# Mutations of a Nanobody Against a Bacterial PIN Domain-Containing Protein

The target is a PIN domain-containing protein from Bacteria, and the binder is a nanobody; residues are numbered sequentially along each chain.

Target sequence: MSYLLDTHVFLWALSNPDRIRSEIRALILNPLYPVFISAISAVEISIKQTLGKLQAPNNLEQEIEKRGFQTLALEYRHGARLRHLPNHHQDPFDRLLLAQALEESLTLITHDKKLTSYSAKVLLT

Starting nanobody sequence: QVQLVETGGGLVQAGGSLRLSCVASGGTFSTLPMGWFRQAPGKERDFVAGILAGNGNTYYQDSVKGRFTISRDNAKNTVYLQMNSLKPEDTAVYYCKAVNVNSRRPSLNYDVWGRGTLVTVSS

Co-folded model of the target and the binder:
Amino acid sequence: MSYLLDTHVFLWALSNPDRIRSEIRALILNPLYPVFISAISAVEISIKQTLGKLQAPNNLEQEIEKRGFQTLALEYRHGARLRHLPNHHQDPFDRLLLAQALEESLTLITHDKKLTSYSAKVLLT
Amino acid sequence: QVQLVETGGGLVQAGGSLRLSCVASGGTFSTLPMGWFRQAPGKERDFVAGILAGNGNTYYQDSVKGRFTISRDNAKNTVYLQMNSLKPEDTAVYYCKAVNVNSRRPSLNYDVWGRGTLVTVSS
Repeated sequence: MSYLLDTHVFLWALSNPDRIRSEIRALILNPLYPVFISAISAVEISIKQTLGKLQAPNNLEQEIEKRGFQTLALEYRHGARLRHLPNHHQDPFDRLLLAQALEESLTLITHDKKLTSYSAKVLLT
Repeated sequence: QVQLVETGGGLVQAGGSLRLSCVASGGTFSTLPMGWFRQAPGKERDFVAGILAGNGNTYYQDSVKGRFTISRDNAKNTVYLQMNSLKPEDTAVYYCKAVNVNSRRPSLNYDVWGRGTLVTVSS
């Protein structure tokens, strides 16, 4: 089973791992469960950090490699999938992550309960 | 396309040691996360140990920490599980696993399993 972290869970894995439920931390640490970090999260972090709304470590790419996470590019098919998502909420970053999770058959790990209203597989932490 | 073959299982007395080997063929071994699972009679298949490609970081189930050591030799396309201080509860069929990761299209990811090798630890 392969996982996609939302942006906040990714940042928690780097800086505040105790905020992630212990059983989910075990999944993230196990190298036999592929964990993806989306390019959309890089965009979200860059925008929000510039606005003073988020803090993140400077060396995110090195932290991704160090933990054995994989980067996930944004492909045309991910954007195209957005047309078919229900309009349950408006956050474009969350909607793109959900589209990627659906298109790539990834389980999305998130703290946001609102994301469970979509057809994507979601694992709440 | 990747194929995995485990060897090294057998009968051993409690307190003894065994070394399991898993040889991979038919693919690029050095890019694959690999590991070991085990299935005791009447139980589900459980994680034992894993090793990243690249940096070689390891991860162990708590019950085997300090007794088992996973390692890899990319030149021989082989992952090892050194099992020391064996206990009867370690009796299981041990399976090697590799994960084929397609970072461009993760929907194409797949697991590869070996056939398993039986380890019996007698008291």

The structures and the changes in binding reported here are all computed, by a model that scores predicted interfaces, and none has been measured.

## 1. P33R

Relative to the template, here the starting nanobody, P33R is predicted to make the interaction with the target plainly stronger. Position 33 lies in CDR1. In the template, P33 only grazes P31 and L32 in a loop of the target. In the mutant, the R33 side chain hydrogen-bonds to the backbone of the target's P31 and G68, so one residue now links two separate loops. The surroundings adjust as well: binder F37 gains packing on Y33, F47 gains packing on P31, and the Y59 side chain gains a hydrogen bond to the backbone of K66. In exchange, L52 gives up its packing on P31 and G68, and N55 its hydrogen bond to the backbone of K66. The likely reason for the gain is that arginine is long and polar, able to reach hydrogen-bonding groups that proline cannot engage. R33 is carried forward in the new template.

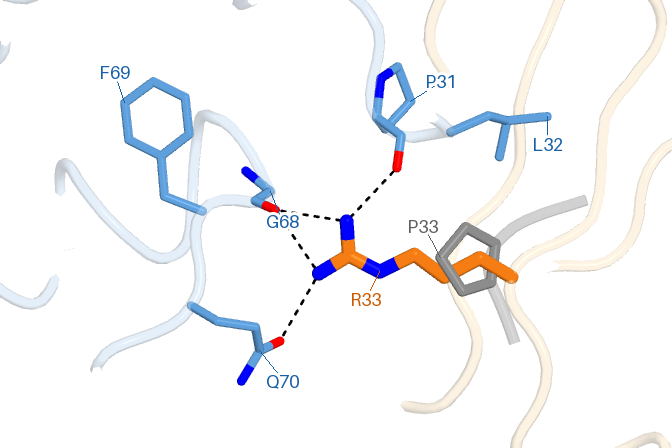
Close-up of P33R, with the old side chain in gray, the new one in orange and target residues P31, L32, G68, F69 and Q70 in blue. These views use one predicted model apiece and draw its polar contacts as dashes; only those that persist from model to model count as bonds in the text.

## 2. N55R + Y59I

Introducing N55R + Y59I into the binder is predicted to decrease its affinity for the target, by a clear margin. Both positions are in CDR2. In the template, N55 hydrogen-bonds to the target's E65, while Y59 packs on P31 and R67 and its side chain hydrogen-bonds to the backbone of K66 and G68. In the mutant, R55 merely grazes E65 despite its opposite charge, and I59 keeps only the packing on P31. Elsewhere, L52 regains packing on P31, but F37 loses Y33 and K97 loses a hydrogen bond to the backbone of L32. Isoleucine has no polar group in its side chain, which probably accounts for the hydrogen bonds lost at position 59. How much of the decline belongs to each mutation cannot be told from this mutant. The template is unchanged.

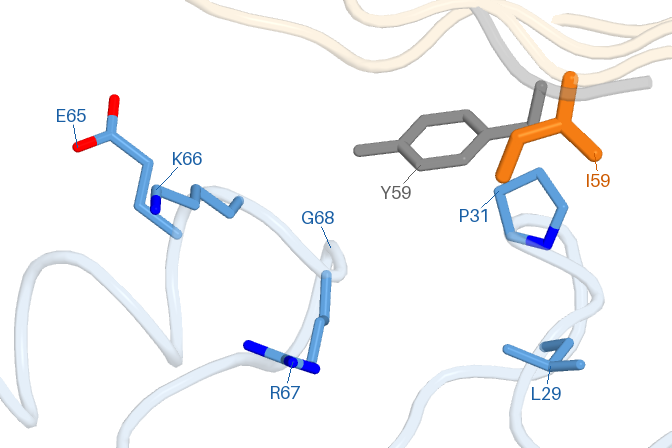
Close-up of Y59I, with target residues L29, P31, E65, K66, R67 and G68.

## 3. N55A + Y59H + S107P

Outcome of N55A + Y59H + S107P: the mutations are predicted to destabilize the complex with the target, and the effect is large. Two of them are in CDR2, and S107P is in CDR3. The template's S107 packs on E104, at the end of a target helix, and joins it through backbone hydrogen bonds. P107 keeps the packing but none of those bonds. A55 has no steady contact with the target, where N55 had bonded to E65. H59 retains packing on P31 but loses R67 and the hydrogen bonds to the backbone of K66 and G68. The contacts of F37 with Y33 and of K97 with L32 also disappear. A reasonable inference is that the damage comes from losing polar contacts at all three positions at once, with no single mutation identified as the main cause. The template is unchanged.

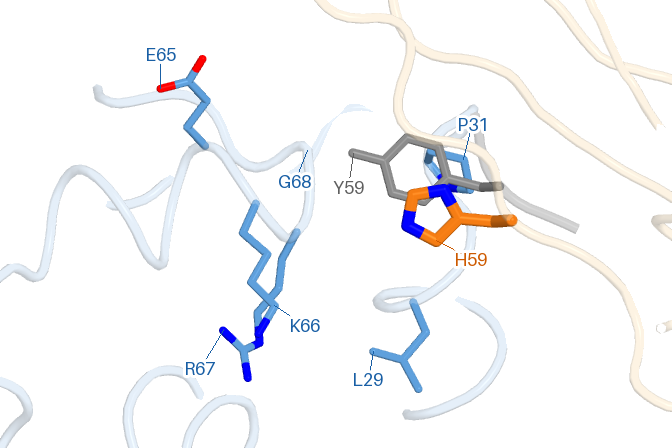
Close-up of Y59H, with target residues L29, P31, E65, K66, R67 and G68.

## 4. N102Q + S103K + S107G

Relative to the template, N102Q + S103K + S107G is predicted to make the interaction with the target much weaker. All three positions are in CDR3. Residues 102 and 103 touch the target only lightly before and after mutation: 102 lies near F36, and 103 near F36, Q70, T71 and L72. The visible change is at 107, where S107 packs on E104 and forms backbone hydrogen bonds with it, while G107 just grazes it. L52 gains packing on P31, but F47 loses its packing there, and Y59 loses both R67 and its hydrogen bond to the backbone of G68. Glycine has no side chain to pack with, which may contribute to the loss at E104. The new positive charge at 103 could also matter, and this mutant does not separate the two. The template is unchanged.

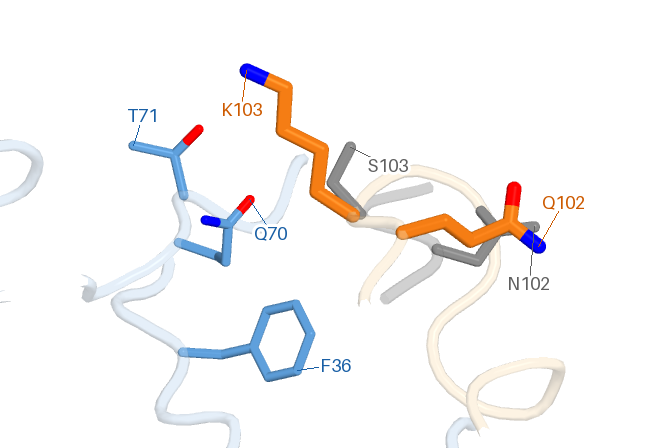
Close-up of S103K and N102Q, with target residues F36, Q70 and T71.

## 5. G35S + V99S + S107G

Introducing G35S + V99S + S107G into the binder is predicted to decrease its affinity for the target severely. Position 35 is in CDR1, and the other two are in CDR3. In the template, G35 lightly touches L32, V99 packs on L32 and P34, and S107 holds E104 through packing and backbone hydrogen bonds. For the mutant, the model does not settle on a trustworthy placement of the binder, so no new contacts can be read for any of the three residues. One plausible contribution is that serine, small and polar, is a poor replacement for valine against the nonpolar L32 and P34. The mutations at 35 and 107 may weigh as much, and nothing here isolates them. The template is unchanged.

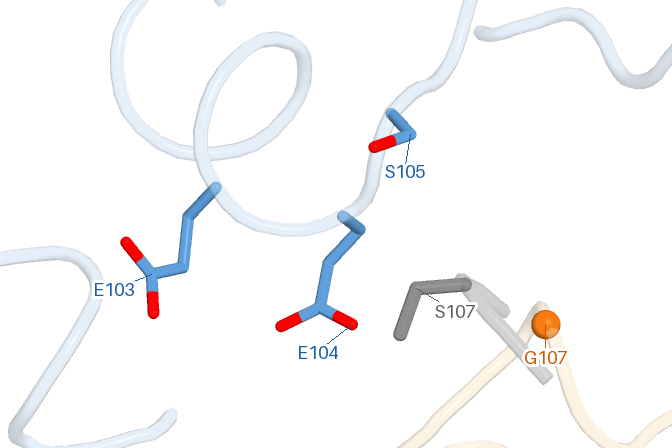
Close-up of S107G, with target residues E103, E104 and S105.

## 6. V99I + N102K + P106Q

Outcome of V99I + N102K + P106Q: the mutations are predicted to destabilize the complex with the target, again by a wide margin. All three are in CDR3. In the template, V99 packs on L32 and P34, N102 brushes F36, and P106 packs on F36, L72, E104 and L106, a largely nonpolar patch. The model again fails to place this mutant reliably, which leaves the new contacts unknown. Glutamine is larger than proline and polar, so it may sit badly in that patch. V99I is a mild change in size, and N102K adds a positive charge, but neither can be cleared or blamed from this result. The template is unchanged.

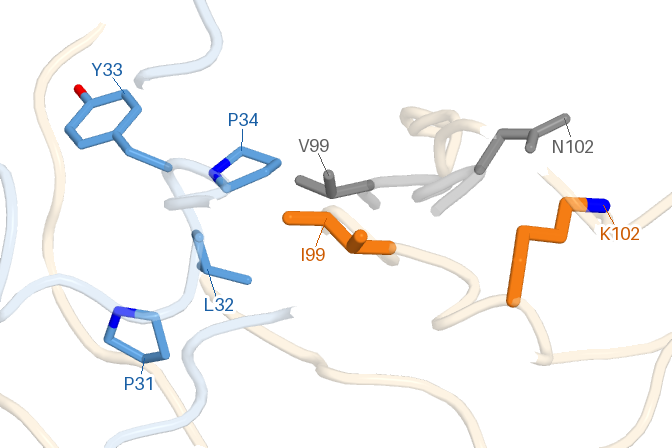
Close-up of V99I and N102K, with target residues P31, L32, Y33 and P34.

## 7. G54R + S103A

Relative to the template, G54R + S103A is predicted to make the interaction with the target plainly stronger. Position 54 is in CDR2 and 103 in CDR3. G54 makes no steady contact with the target, whereas R54 forms a salt bridge with E65 on a target helix. A103 has the same light contacts with F36, Q70, T71 and L72 that S103 had. R33 gains packing on P31 and P34, and L52 on G68. Against this, F37 loses Y33, F47 loses P31, and Y59 loses its hydrogen bond to the backbone of K66. The attraction between arginine's positive charge and glutamate's negative one is the likeliest source of the gain, though the two mutations are not tested apart. Both R54 and A103 join R33 in the new template.

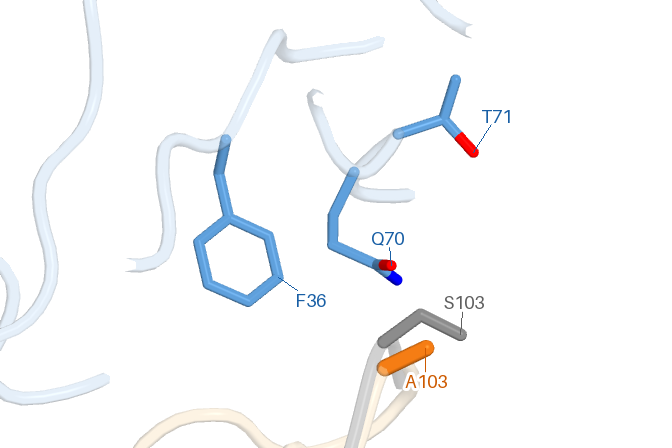
Close-up of S103A, with target residues F36, Q70 and T71.

## 8. P106L

Introducing P106L into the binder is predicted to decrease its affinity for the target by a large amount. This CDR3 mutation is alone, so the effect is its own. The contacts at the position do not explain it: L106 packs on the same F36, L72, E104 and L106 of the target as P106 did. The differences lie in other parts of the interface, where R33 loses its packing on P31 and P34 and R54 loses its salt bridge with E65, while L52 gains packing on P31. Leucine is somewhat larger than proline, and it may fit the patch less well and disturb the rest of the interface. The template is unchanged.

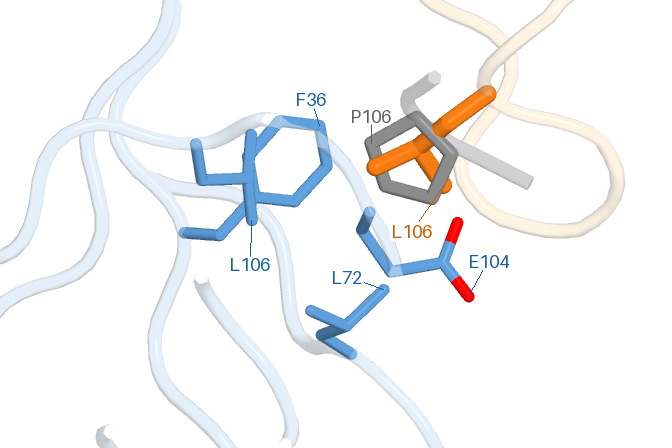
Close-up of P106L, with target residues F36, L72, E104 and L106.

## 9. L52N

Outcome of L52N: the mutation is predicted to leave the complex with the target about as stable as before. In the template, L52 in CDR2 packs on G68. N52 only skims P31 and G68, and binder V101 loses its packing on F36. Glycine offers little nonpolar surface, so replacing leucine with a polar residue here probably sacrifices little. The template is unchanged.

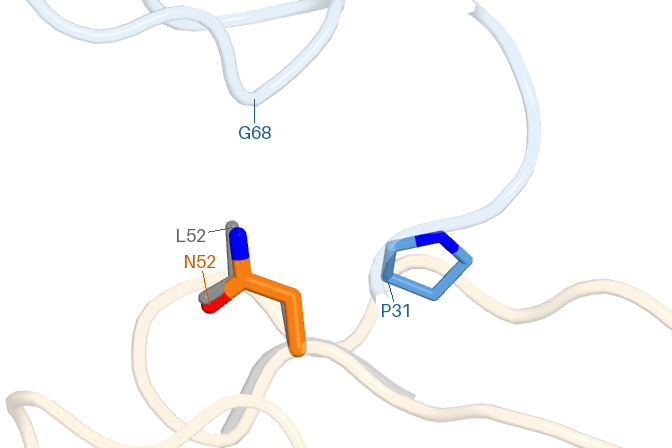
Close-up of L52N, with target residues P31 and G68.

## 10. N55T

Relative to the template, N55T is predicted to make the interaction with the target neither stronger nor weaker to any clear degree. In this template, the side chain of N55, in CDR2, hydrogen-bonds to the backbone of E65. T55 loses that bond and merely grazes the same residue. Since the mutation stands alone, the inference is that this hydrogen bond adds little to the predicted binding. The template is unchanged.

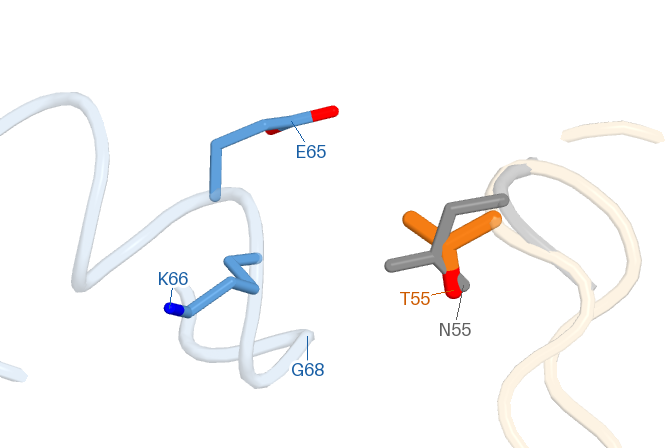
Close-up of N55T, with target residues E65, K66 and G68.

## 11. M34F + L52S + T58V

Introducing M34F + L52S + T58V into the binder is predicted to leave its affinity for the target roughly unchanged. Position 34 is in CDR1, and the other two are in CDR2. Residue 34 touches L32 lightly as either methionine or phenylalanine. L52 packs on G68, but S52 only brushes P31. T58 has a faint contact with P31 that V58 lacks. Nearby, N55 gains a hydrogen bond to the backbone of K66, while R33 loses packing on P31 and V99 loses packing on L32. These small gains and losses may simply offset one another. The template is unchanged.

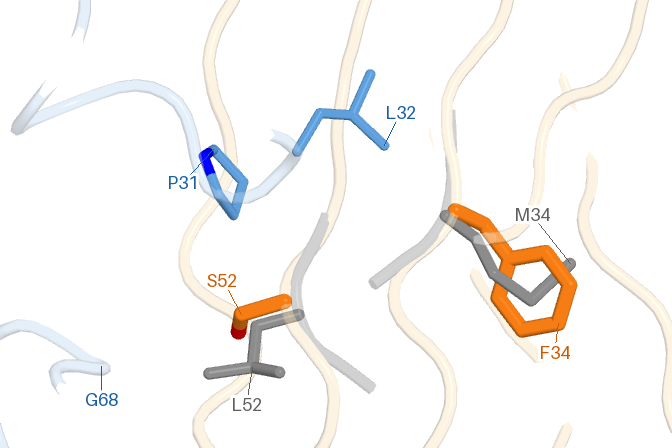
Close-up of L52S and M34F, with target residues P31, L32 and G68.

## 12. I51N + P106Y

Outcome of I51N + P106Y: the mutations are predicted to destabilize the complex with the target, and strongly. Position 51 is in CDR2 and 106 in CDR3. I51 barely reaches P31, and N51 has no steady contact. Y106 packs on the same F36, L72, E104 and L106 as P106, yet the binder as a whole shifts on the target. R33 exchanges its packing on P31 and its hydrogen bond to the backbone of G68 for one to the backbone of Y33. F47 gains packing on P31, and N55 now bonds to the side chain of E65 instead of its backbone. Tyrosine is much larger than proline, and making room for it may be what moves the binder, although I51N could contribute. The template is unchanged.

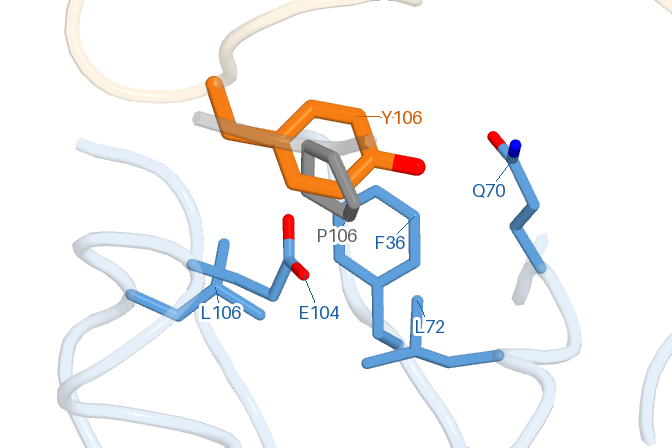
Close-up of P106Y, with target residues F36, Q70, L72, E104 and L106.

## 13. T31N + N55T

Relative to the template, T31N + N55T is predicted to make the interaction with the target neither appreciably stronger nor weaker. Position 31, in CDR1, has no steady contact with the target as threonine or as asparagine. In CDR2, N55 again gives up its hydrogen bond to the backbone of E65, and T55 only grazes that residue. A polar residue replaces another at both positions, which fits the small effect. The template is unchanged.

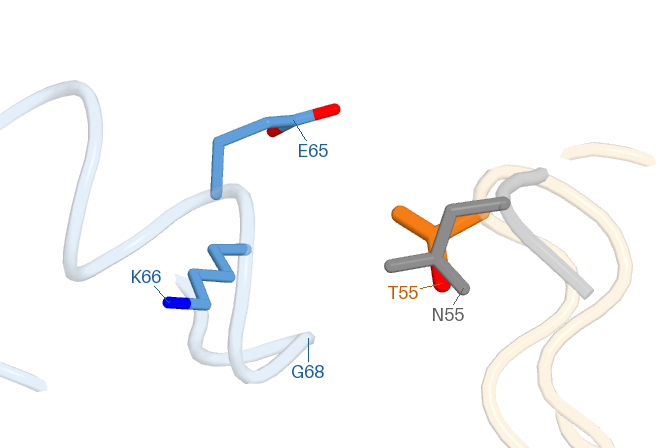
Close-up of N55T, with target residues E65, K66 and G68.

## 14. L52N + A53V + N55T

Introducing L52N + A53V + N55T into the binder is predicted to increase its affinity for the target by a clear margin. All three positions are in CDR2. The N52 side chain hydrogen-bonds to the backbone of G68, where L52 had packed. T55 packs on G68 in place of N55's hydrogen bond to the backbone of E65. Residue 53 has no steady contact before or after, and V101 loses its packing on F36. L52N and N55T each have little predicted effect alone, so the gain seems to need either their combination or A53V, which is never tested by itself. The contacts favor the new hydrogen bond as part of the reason but do not settle it. N52, V53 and T55 enter the new template beside R33, R54 and A103.

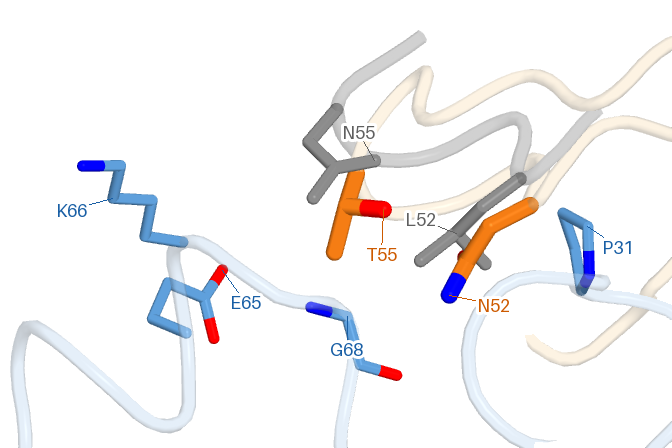
Close-up of N55T and L52N, with target residues P31, E65, K66 and G68.

## 15. S107T

Outcome of S107T: the mutation is predicted to leave the complex with the target essentially unchanged. In CDR3, S107 packs on E104, joins it through backbone hydrogen bonds and adds a side-chain hydrogen bond. T107 keeps the packing and the backbone bonds, and its side-chain bond goes to S105 instead. Threonine is close to serine in size and polarity, which probably explains why so little changes. The template is unchanged.

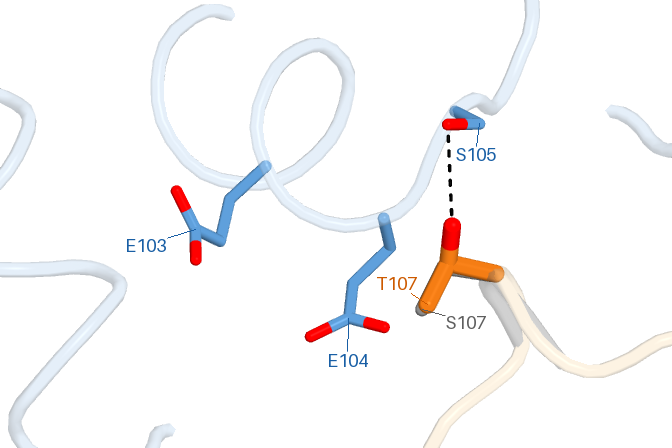
Close-up of S107T, with target residues E103, E104 and S105.

## The final design and what the target wants

The best design overall is the mutant of section 14, which carries P33R + L52N + A53V + G54R + N55T + S103A and is predicted to bind far better than the starting nanobody.

Final nanobody sequence: QVQLVETGGGLVQAGGSLRLSCVASGGTFSTLRMGWFRQAPGKERDFVAGINVRTGNTYYQDSVKGRFTISRDNAKNTVYLQMNSLKPEDTAVYYCKAVNVNARRPSLNYDVWGRGTLVTVSS

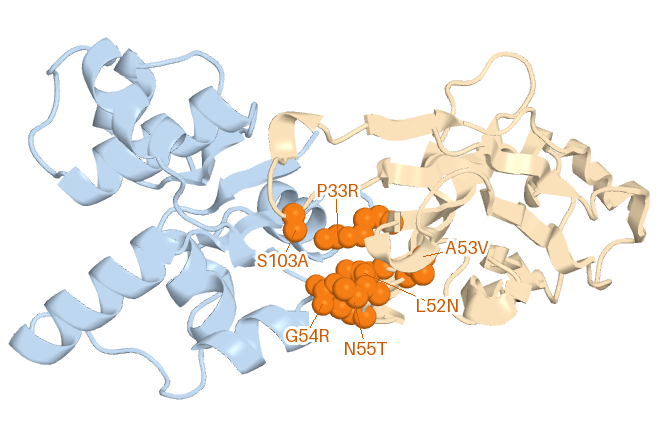
The whole final complex, with the target in pale blue, the binder in pale orange and the side chains that differ from the start as orange spheres.

The predictions favor a binder that combines polar reach in CDR1 and CDR2 with a compact, nonpolar CDR3. At position 33, a long polar side chain is the best supported choice: arginine, tested alone, reaches the backbone of P31 and G68. At 54, a positive charge facing E65 looks favorable, though it was tested only together with S103A. Positions 52 and 55 tolerate several small or polar residues. Asparagine at 52 and threonine at 55 accompany a gain only when combined with A53V, while arginine or alanine at 55 appears only in weaker mutants that also change Y59. Tyrosine at 59 seems worth keeping, since it both packs and hydrogen-bonds, but neither of its replacements was tested alone.

In CDR3, proline at 106 is the clearest residue to preserve. Leucine alone is costly, and glutamine and tyrosine also appear in much weaker mutants, so matching the contacts with F36, L72, E104 and L106 is not enough. At 107, serine or threonine holds E104, while glycine and proline are best avoided, with the caution that both were tested only alongside other mutations. Valine at 99 suits the nonpolar L32 and P34, and its replacements by serine and isoleucine carry the same caution.

Framework residues F37 and F47 supply aromatic packing around L32, and N57 bonds to the backbone of K66; none of them was mutated. Nor was R105, which packs on the target's R77 despite their like charges, so whether another residue would serve better there remains open.